A nanobody against a YgiT-type zinc finger protein

A tyrosine sits in a short loop, between two cysteines, near the amino terminus of the target, a YgiT-type zinc finger domain protein from Eubacteriales. Its side chain combines a broad aromatic ring with a hydroxyl that can form hydrogen bonds. The structures and binding effects described here are all computed predictions, and none has been measured.

The target sequence: MCVYCGGSLEKATTDFVEKIDNYIIVIKNVPCEKCTQCGEEYFSDPVARKIEAILDGIQRISSEITVTVIDYPKAA

The starting nanobody: QLQLVESGGGLVQAGGSMRLSCAASGSIRYYLMGWHRQAPGKQRELVAAIYSGGTRYDDSVKGRFTISRDNTKNTVYLQMNSLKVEDTAVYYCARGDGGDYNWSYWGQGTQVTVSS

Modelled complex:
């Protein structure tokens, strides 16, 4: 039973997205429990610990994204 | 093991305010955190919860209590305003396991007494 709304929880997966320093981290297909009424997604304690371990290890893994920065064009 | 230590409780007059703190010995950032209370002769009840997706409050405290957290200090707060005698209870901090009432870690509690 969902702690926020009392709805039923069902097993699901979700993509975890977090910005850390100059990285955007996406962990795909993370197990969660999703409320069928309000849609809130919860991680179990073991899953949350694994997420933390992955994020702590990011400093060792070179992951880069390309970001294009464009100034607003000057009017003629 | 994660340890949770509540502080800030005490005696307060009705209509007054009080702020509770819950210091955690480990990370709280990606976890469901909650404040519960247990009045004499009653069951422990959830008062407020905070997660990355937001906050929730029991109807009896909505508009008067505010849960917040400081992830860098691993600390959860409960600001209690417009206190009523029926708010008298032992207040417990807890960390959840999932999204239902599976609270895996509990503090020892702090007494809040509201006098008329």
């Amino acid at each position: 039973m969902c702690v926020y709304c009392g709805g039923s929880l069902e097993k699901a997966t979700t993509d975890f997205v977090e910005k850390i320093d100059n990285y955007i981290i996406v962990i795909k297909n993370v197990p969660c429990e999703k409320c069928t009424q309000c849609g809130e997604e919860y991680f179990s304690d073991p899953v949350a610990r694994k997420i933390e371990a992955i994020l702590d290890g990011i400093q060792r893994i070179s992951s880069e994204i390309t970001v294009t920065v464009i100034d607003y064009p000057k009017a003629a | 093991q994660l340890q949770l230590v509540e502080s800030g409780g005490g005696l307060v007059q009705a209509g007054g305010s009080m702020r509770l703190s819950c210091a955690a010995s480990g990370s709280i950032r990606y976890y469901l955190m909650g404040w519960h209370r247990q009045a004499p002769g009653k069951q422990r009840e959830l008062v407020a919860a905070i997660y990355s997706g937001g906050t929730r409050y029991d109807d009896s405290v909505k508009g008067r209590f505010t849960i917040s957290r400081d992830n860098t200090k691993n600390t959860v707060y409960l600001q209690m305003n417009s206190l009523k005698v029926e708010d008298t209870a032992v207040y417990y901090c807890a960390r959840g396991d999932g999204g239902d009432y599976n609270w895996s870690y509990w503090g020892q509690g702090t007494q809040v007494t509201v006098s008329s």

Numbering is sequential along each chain and follows no antibody scheme. Every replacement is in the binder. The starting design, which has no reliably predicted position on the target, is the first running best.

In trial 1, Asp97Asn is checked in silico and looks like a wash. It removes a negative charge from CDR3 while keeping the side chain's shape, but the binder still finds no definite placement.

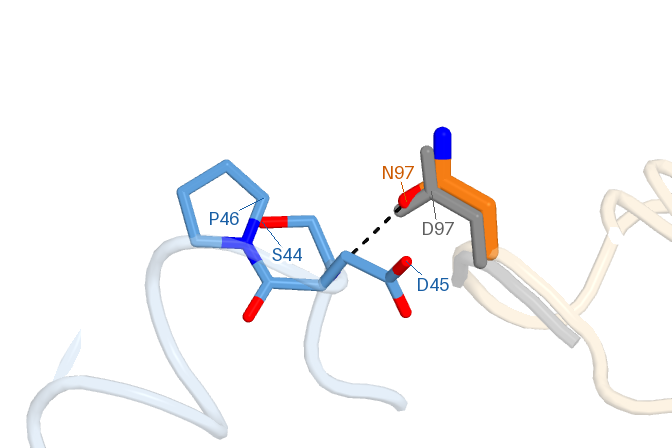
Asp97Asn, with the old side chain gray, the new one orange, and target Ser44, Asp45 and Pro46 blue. Only one of the repeated predictions is pictured each time, with dashes for its possible hydrogen bonds; the discussion ignores those that don't recur across predictions.

In trial 2, Ala49Met + Gly53Thr + Arg56Tyr is likely detrimental to binding relative to the running best. CDR2 gains bulk and loses a positive charge, but there are no trustworthy contacts to explain the decline.

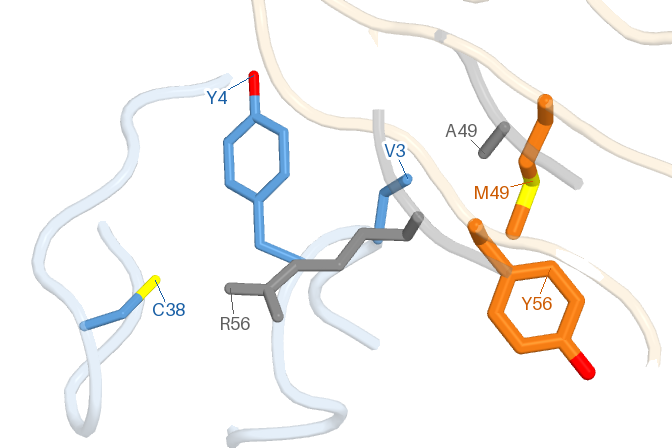
Arg56Tyr and Ala49Met with target Val3, Tyr4 and Cys38.

The short version for trial 3, Ile50Arg + Thr55Val + Gly98Trp, is likely worse binding. Tryptophan in place of glycine could crowd or stiffen CDR3, though the two CDR2 replacements may equally be responsible, and the complex remains uncertain.

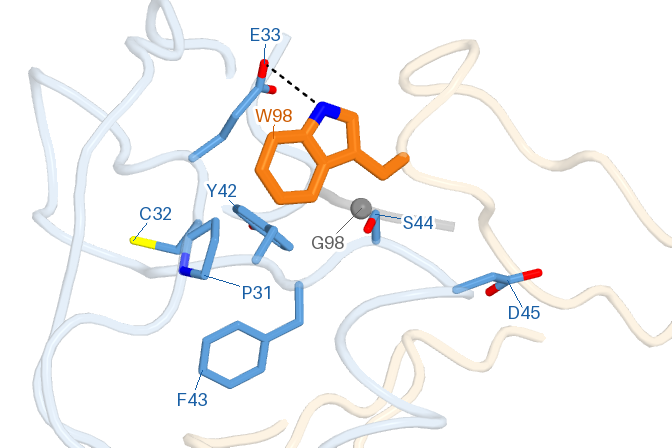
Gly98Trp with target Glu33, Tyr42, Phe43 and Asp45.

From what the model says, Tyr51Phe + Tyr101Arg in trial 4 likely diminishes binding. CDR2 loses a hydroxyl and CDR3 trades a ring for a charge, with no settled geometry to show which matters.

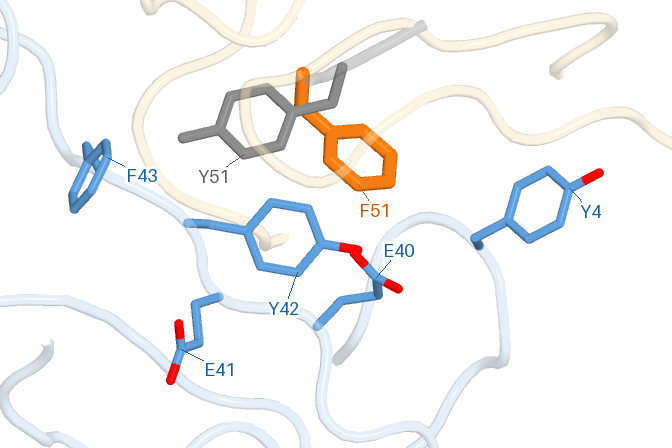
Tyr51Phe with target Tyr4, Glu40, Glu41 and Tyr42.

Engineered into the running best in trial 5, Arg56Tyr is predicted to leave binding about the same, again without a clear placement. The loss in trial 2 therefore probably involves the other CDR2 replacements or the combination.

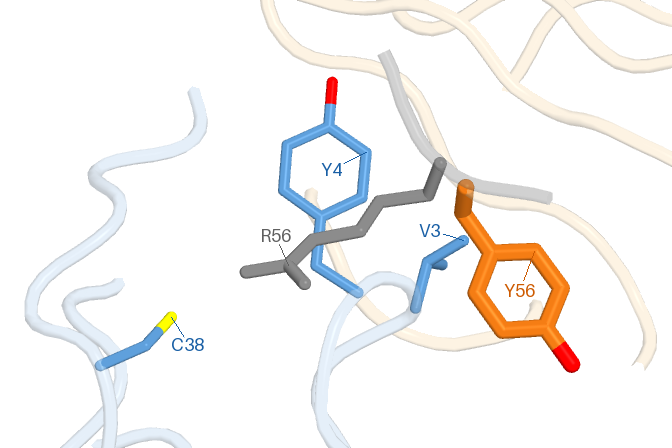
Arg56Tyr with target Val3, Tyr4 and Cys38.

Trial 6 compares Asp97Met + Asp100Ile with the running best, and its computed binding is worse. Both CDR3 aspartates become hydrophobic, yet the added nonpolar surface brings no defined interface.

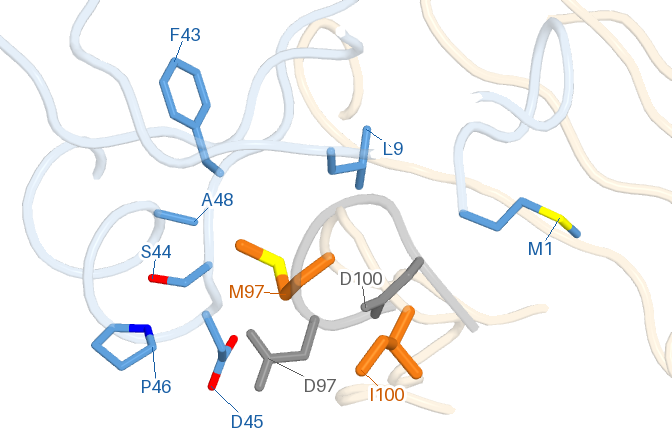
Asp97Met and Asp100Ile with target Met1, Leu9 and Asp45.

Checked in silico in trial 7, Arg29Tyr + Tyr51Ile + Gly99Ser looks like a downgrade. All three binding loops change at once, and the unresolved complex offers no explanation.

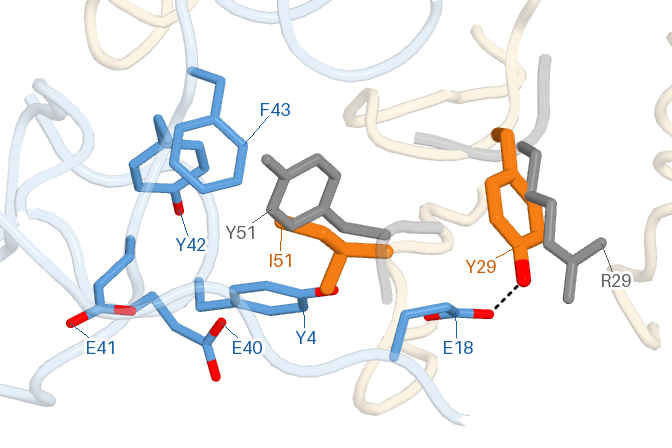
Tyr51Ile and Arg29Tyr with target Tyr4, Glu18, Glu40 and Tyr42.

In trial 8, Tyr30Phe + Ile50Val + Tyr101Arg is likely neutral for binding relative to the running best. The CDR1 and CDR2 changes are conservative, and the placement stays uncertain. Tolerance of Tyr101Arg here casts suspicion on Tyr51Phe in trial 4, although neither is tested alone.

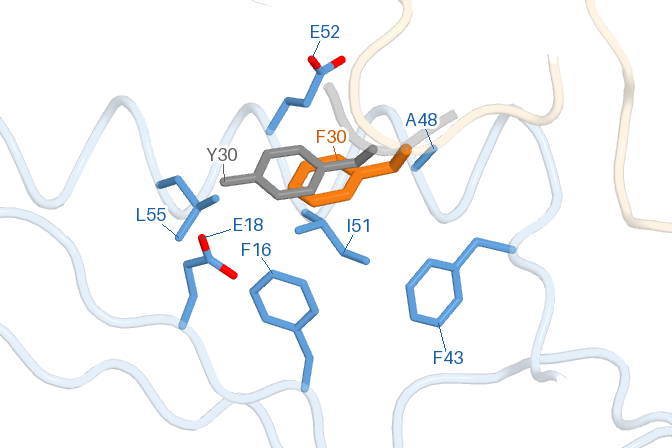
Tyr30Phe with target Phe16, Ile51, Glu52 and Leu55.

For trial 9, Tyr31Ser + Asp100His, the short answer is likely worse binding. CDR1 gives up an aromatic ring and CDR3 an acid, but no dependable contacts reveal the cause.

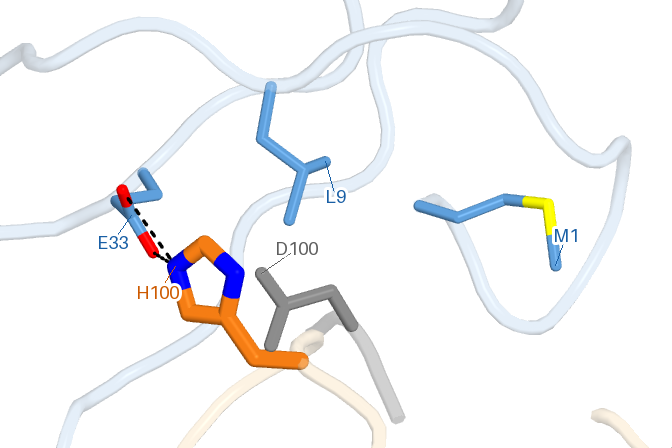
Asp100His with target Met1, Leu9 and Glu33.

According to the model, Tyr51Arg + Gly53His + Asp100Trp in trial 10 likely weakens binding, with the complex still undefined. Every variant replacing binder Tyr51 has fared worse, though always in the company of other changes.

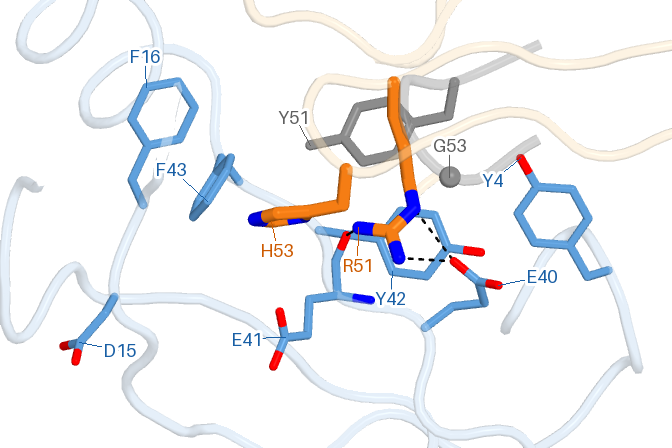
Tyr51Arg and Gly53His with target Tyr4, Phe16, Glu40 and Tyr42.

Built into the running best in trial 11, Ala49Ile + Thr55Asp is predicted to tighten binding. The nanobody now takes a definite position, with its Ile49 resting against target Tyr4, while its Asp55 makes no lasting target contact. Isoleucine offers an aromatic ring more nonpolar surface than alanine does, a plausible source of the gain, but the two CDR2 replacements are not separated. Both are carried forward as the first changes to the starting design.

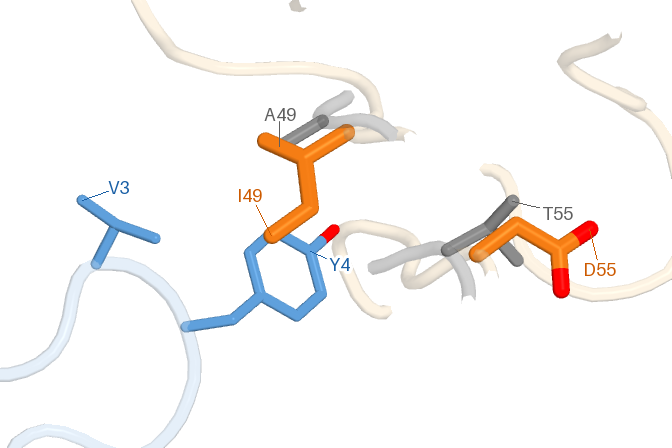
Ala49Ile and Thr55Asp with target Val3 and Tyr4.

Trial 12 sets Asp100Gly against the running best, and its modelled binding is better. The CDR3 aspartate lies against target Met1 and Leu9, nonpolar side chains that offer a carboxylate little. Glycine instead forms a backbone-to-backbone hydrogen bond with that methionine. The backbone of binder Gly99 exchanges a bond to target Val3 for one to target Glu33, and that of binder Gly53 gains one to target Tyr4. Earlier combinations placing isoleucine, histidine or tryptophan at position 100 fare worse, so glycine's small size and flexibility may matter more than losing the charge. The replacement is kept.

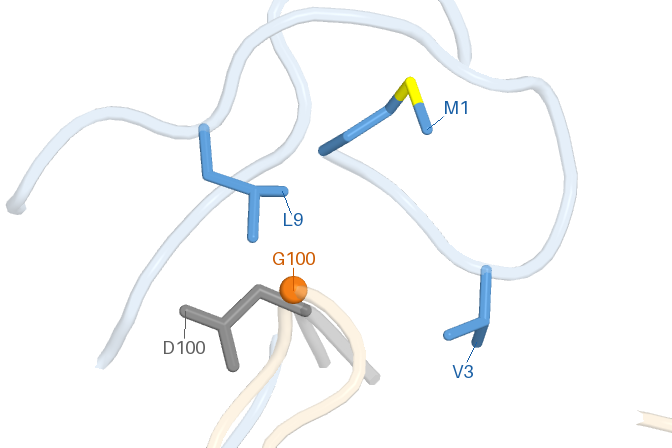
Asp100Gly with target Met1, Val3 and Leu9.

In trial 13, Leu32Val + Asp97Asn is examined in silico and looks like a step down. In CDR1, valine keeps leucine's contact with target Val3 and adds target Tyr42. In CDR3, asparagine retains the hydrogen bond to the backbone of target Asp45 and removes a close pairing of negative charges. Both changes seem locally favorable, so the cost may lie elsewhere. Binder Gly100 loses its bond to target Met1, although binder Gly99 regains its bond to target Val3. Binder Tyr51 shifts its hydrogen bond from the backbone of target Phe43 to that of Glu41 and meets target Glu40. These exchanges do not clearly explain the result, and the running best stands.

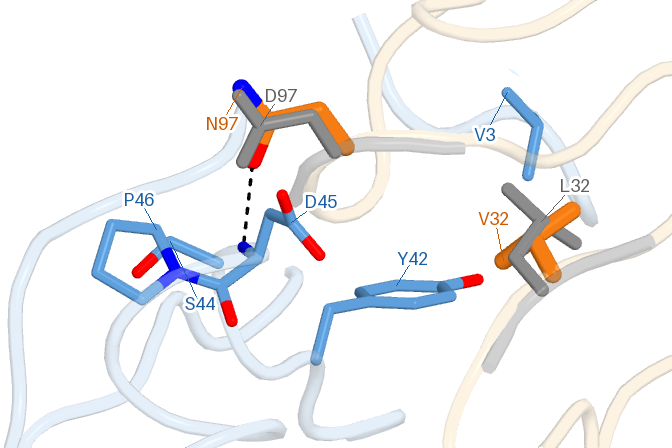
Asp97Asn and Leu32Val with target Val3, Tyr42 and Asp45.

In trial 14, Ser52Ile + Arg56Leu + Gly99Arg is likely very detrimental to binding. In the running best, binder Ser52 hydrogen-bonds to target Glu40, binder Arg56 lies against target Tyr4 and bonds to its backbone, and the backbone of binder Gly99 bonds to target Glu33. The variant has no reliable placement at all. Isoleucine and leucine side chains cannot supply hydrogen bonds, and arginine may not fit where glycine approaches so closely, but the blame cannot be divided. None is retained.

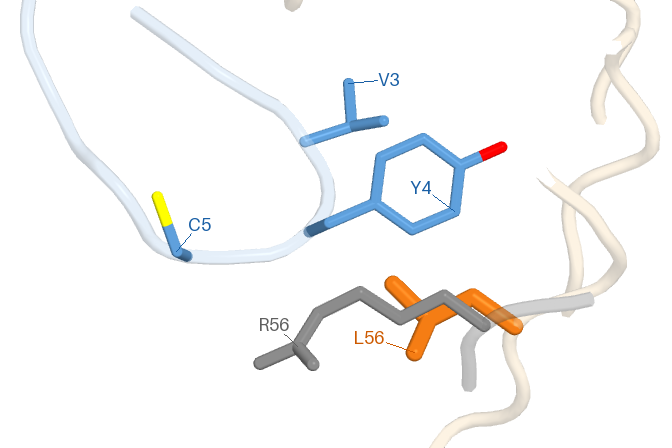
Arg56Leu with target Val3, Tyr4 and Cys5.

The short version for trial 15, Leu32Val + Ser52Gly + Gly54Leu, is likely better binding. Binder Val32 again touches target Tyr42 as well as Val3. In CDR2, Gly52 gives up serine's hydrogen bond to target Glu40, while Leu54 trades glycine's backbone bond to target Tyr4 for packing against both of those residues. Elsewhere, binder Tyr30 reaches target Ile51, binder Tyr31 switches its hydrogen bond from target Glu52 to Asp45, and binder Tyr51 meets target Glu40. Binder Ile49 and Tyr51 both leave target Tyr4. The redistributed packing may outweigh the lost bonds, and all three replacements are carried forward together.

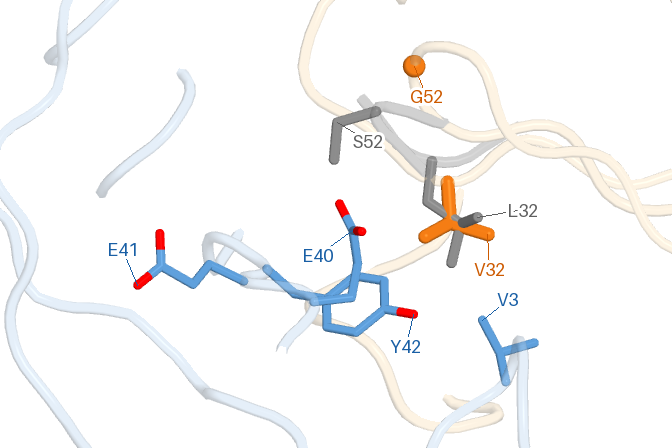
Leu32Val and Ser52Gly with target Val3, Glu40 and Tyr42.

From what the model says, Gly53Thr + Asp97Asn + Ser104Asp in trial 16 likely enhances binding, and all three are kept. Position 53 in CDR2 has no persistent target contact before or after. In CDR3, Asn97 preserves aspartate's bond to the backbone of target Asp45, while Asp104, replacing a serine with no stable contact, brings a seemingly unfavorable negative charge near that same residue. Binder Trp103 newly leans on target Val3, which may help, but the contacts explain the gain only in part. Asp97Asn cannot claim the credit, being neutral alone in trial 1 and part of a losing pair in trial 13.

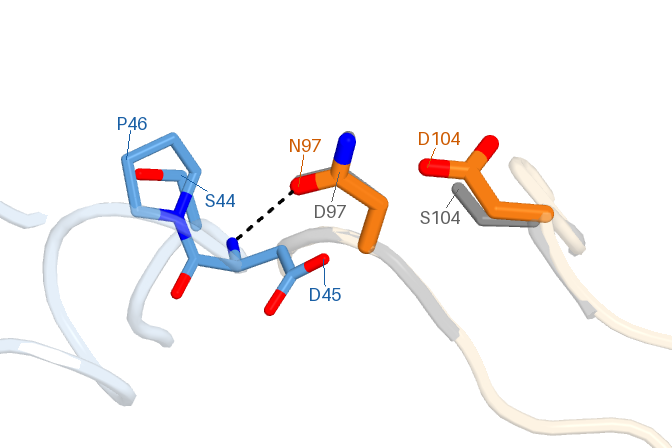
Asp97Asn and Ser104Asp with target Ser44, Asp45 and Pro46.

The design from trial 16 is the overall best, with a confidently modelled interface and far better predicted binding than the start. It carries Leu32Val + Ala49Ile + Ser52Gly + Gly53Thr + Gly54Leu + Thr55Asp + Asp97Asn + Asp100Gly + Ser104Asp.

Its sequence: QLQLVESGGGLVQAGGSMRLSCAASGSIRYYVMGWHRQAPGKQRELVAIIYGTLDRYDDSVKGRFTISRDNTKNTVYLQMNSLKVEDTAVYYCARGNGGGYNWDYWGQGTQVTVSS

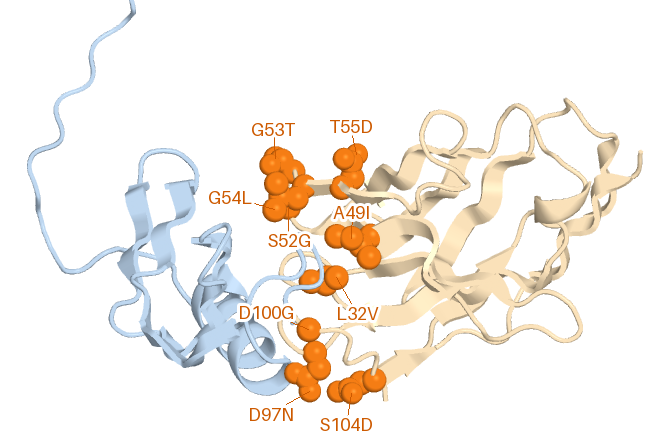
The final complex, with the target pale blue, the binder pale orange and side chains that differ from the start as orange spheres.

The predictions favor a binder that surrounds the target's amino-terminal loop with nonpolar surface. Aliphatic Val32 and Ile49 and aromatic Tyr101 and Trp103 of the binder cover target Val3. Binder Leu54 and Arg56 cover target Tyr4, with the arginine also hydrogen-bonding to the loop's backbone. Tyrosines extend the interface, binder Tyr51 along the target strand from Glu40 to Tyr42, and binder Tyr30 against target Phe16 and the helix bearing Ile51 and Leu55.

Around target Asp45, they favor polar partners: hydrogen bonds from binder Tyr31 and Asn97 and a salt bridge from binder Arg95, with binder Tyr105 bonding to nearby target Arg49. They also favor glycines at binder positions 98 to 100, the first two pairing backbone to backbone with target Phe43 and Val3. The changes to avoid, on the evidence of combined replacements, are enlarging those glycines, replacing binder Tyr51, and putting hydrophobic side chains at binder positions 52 and 56 together.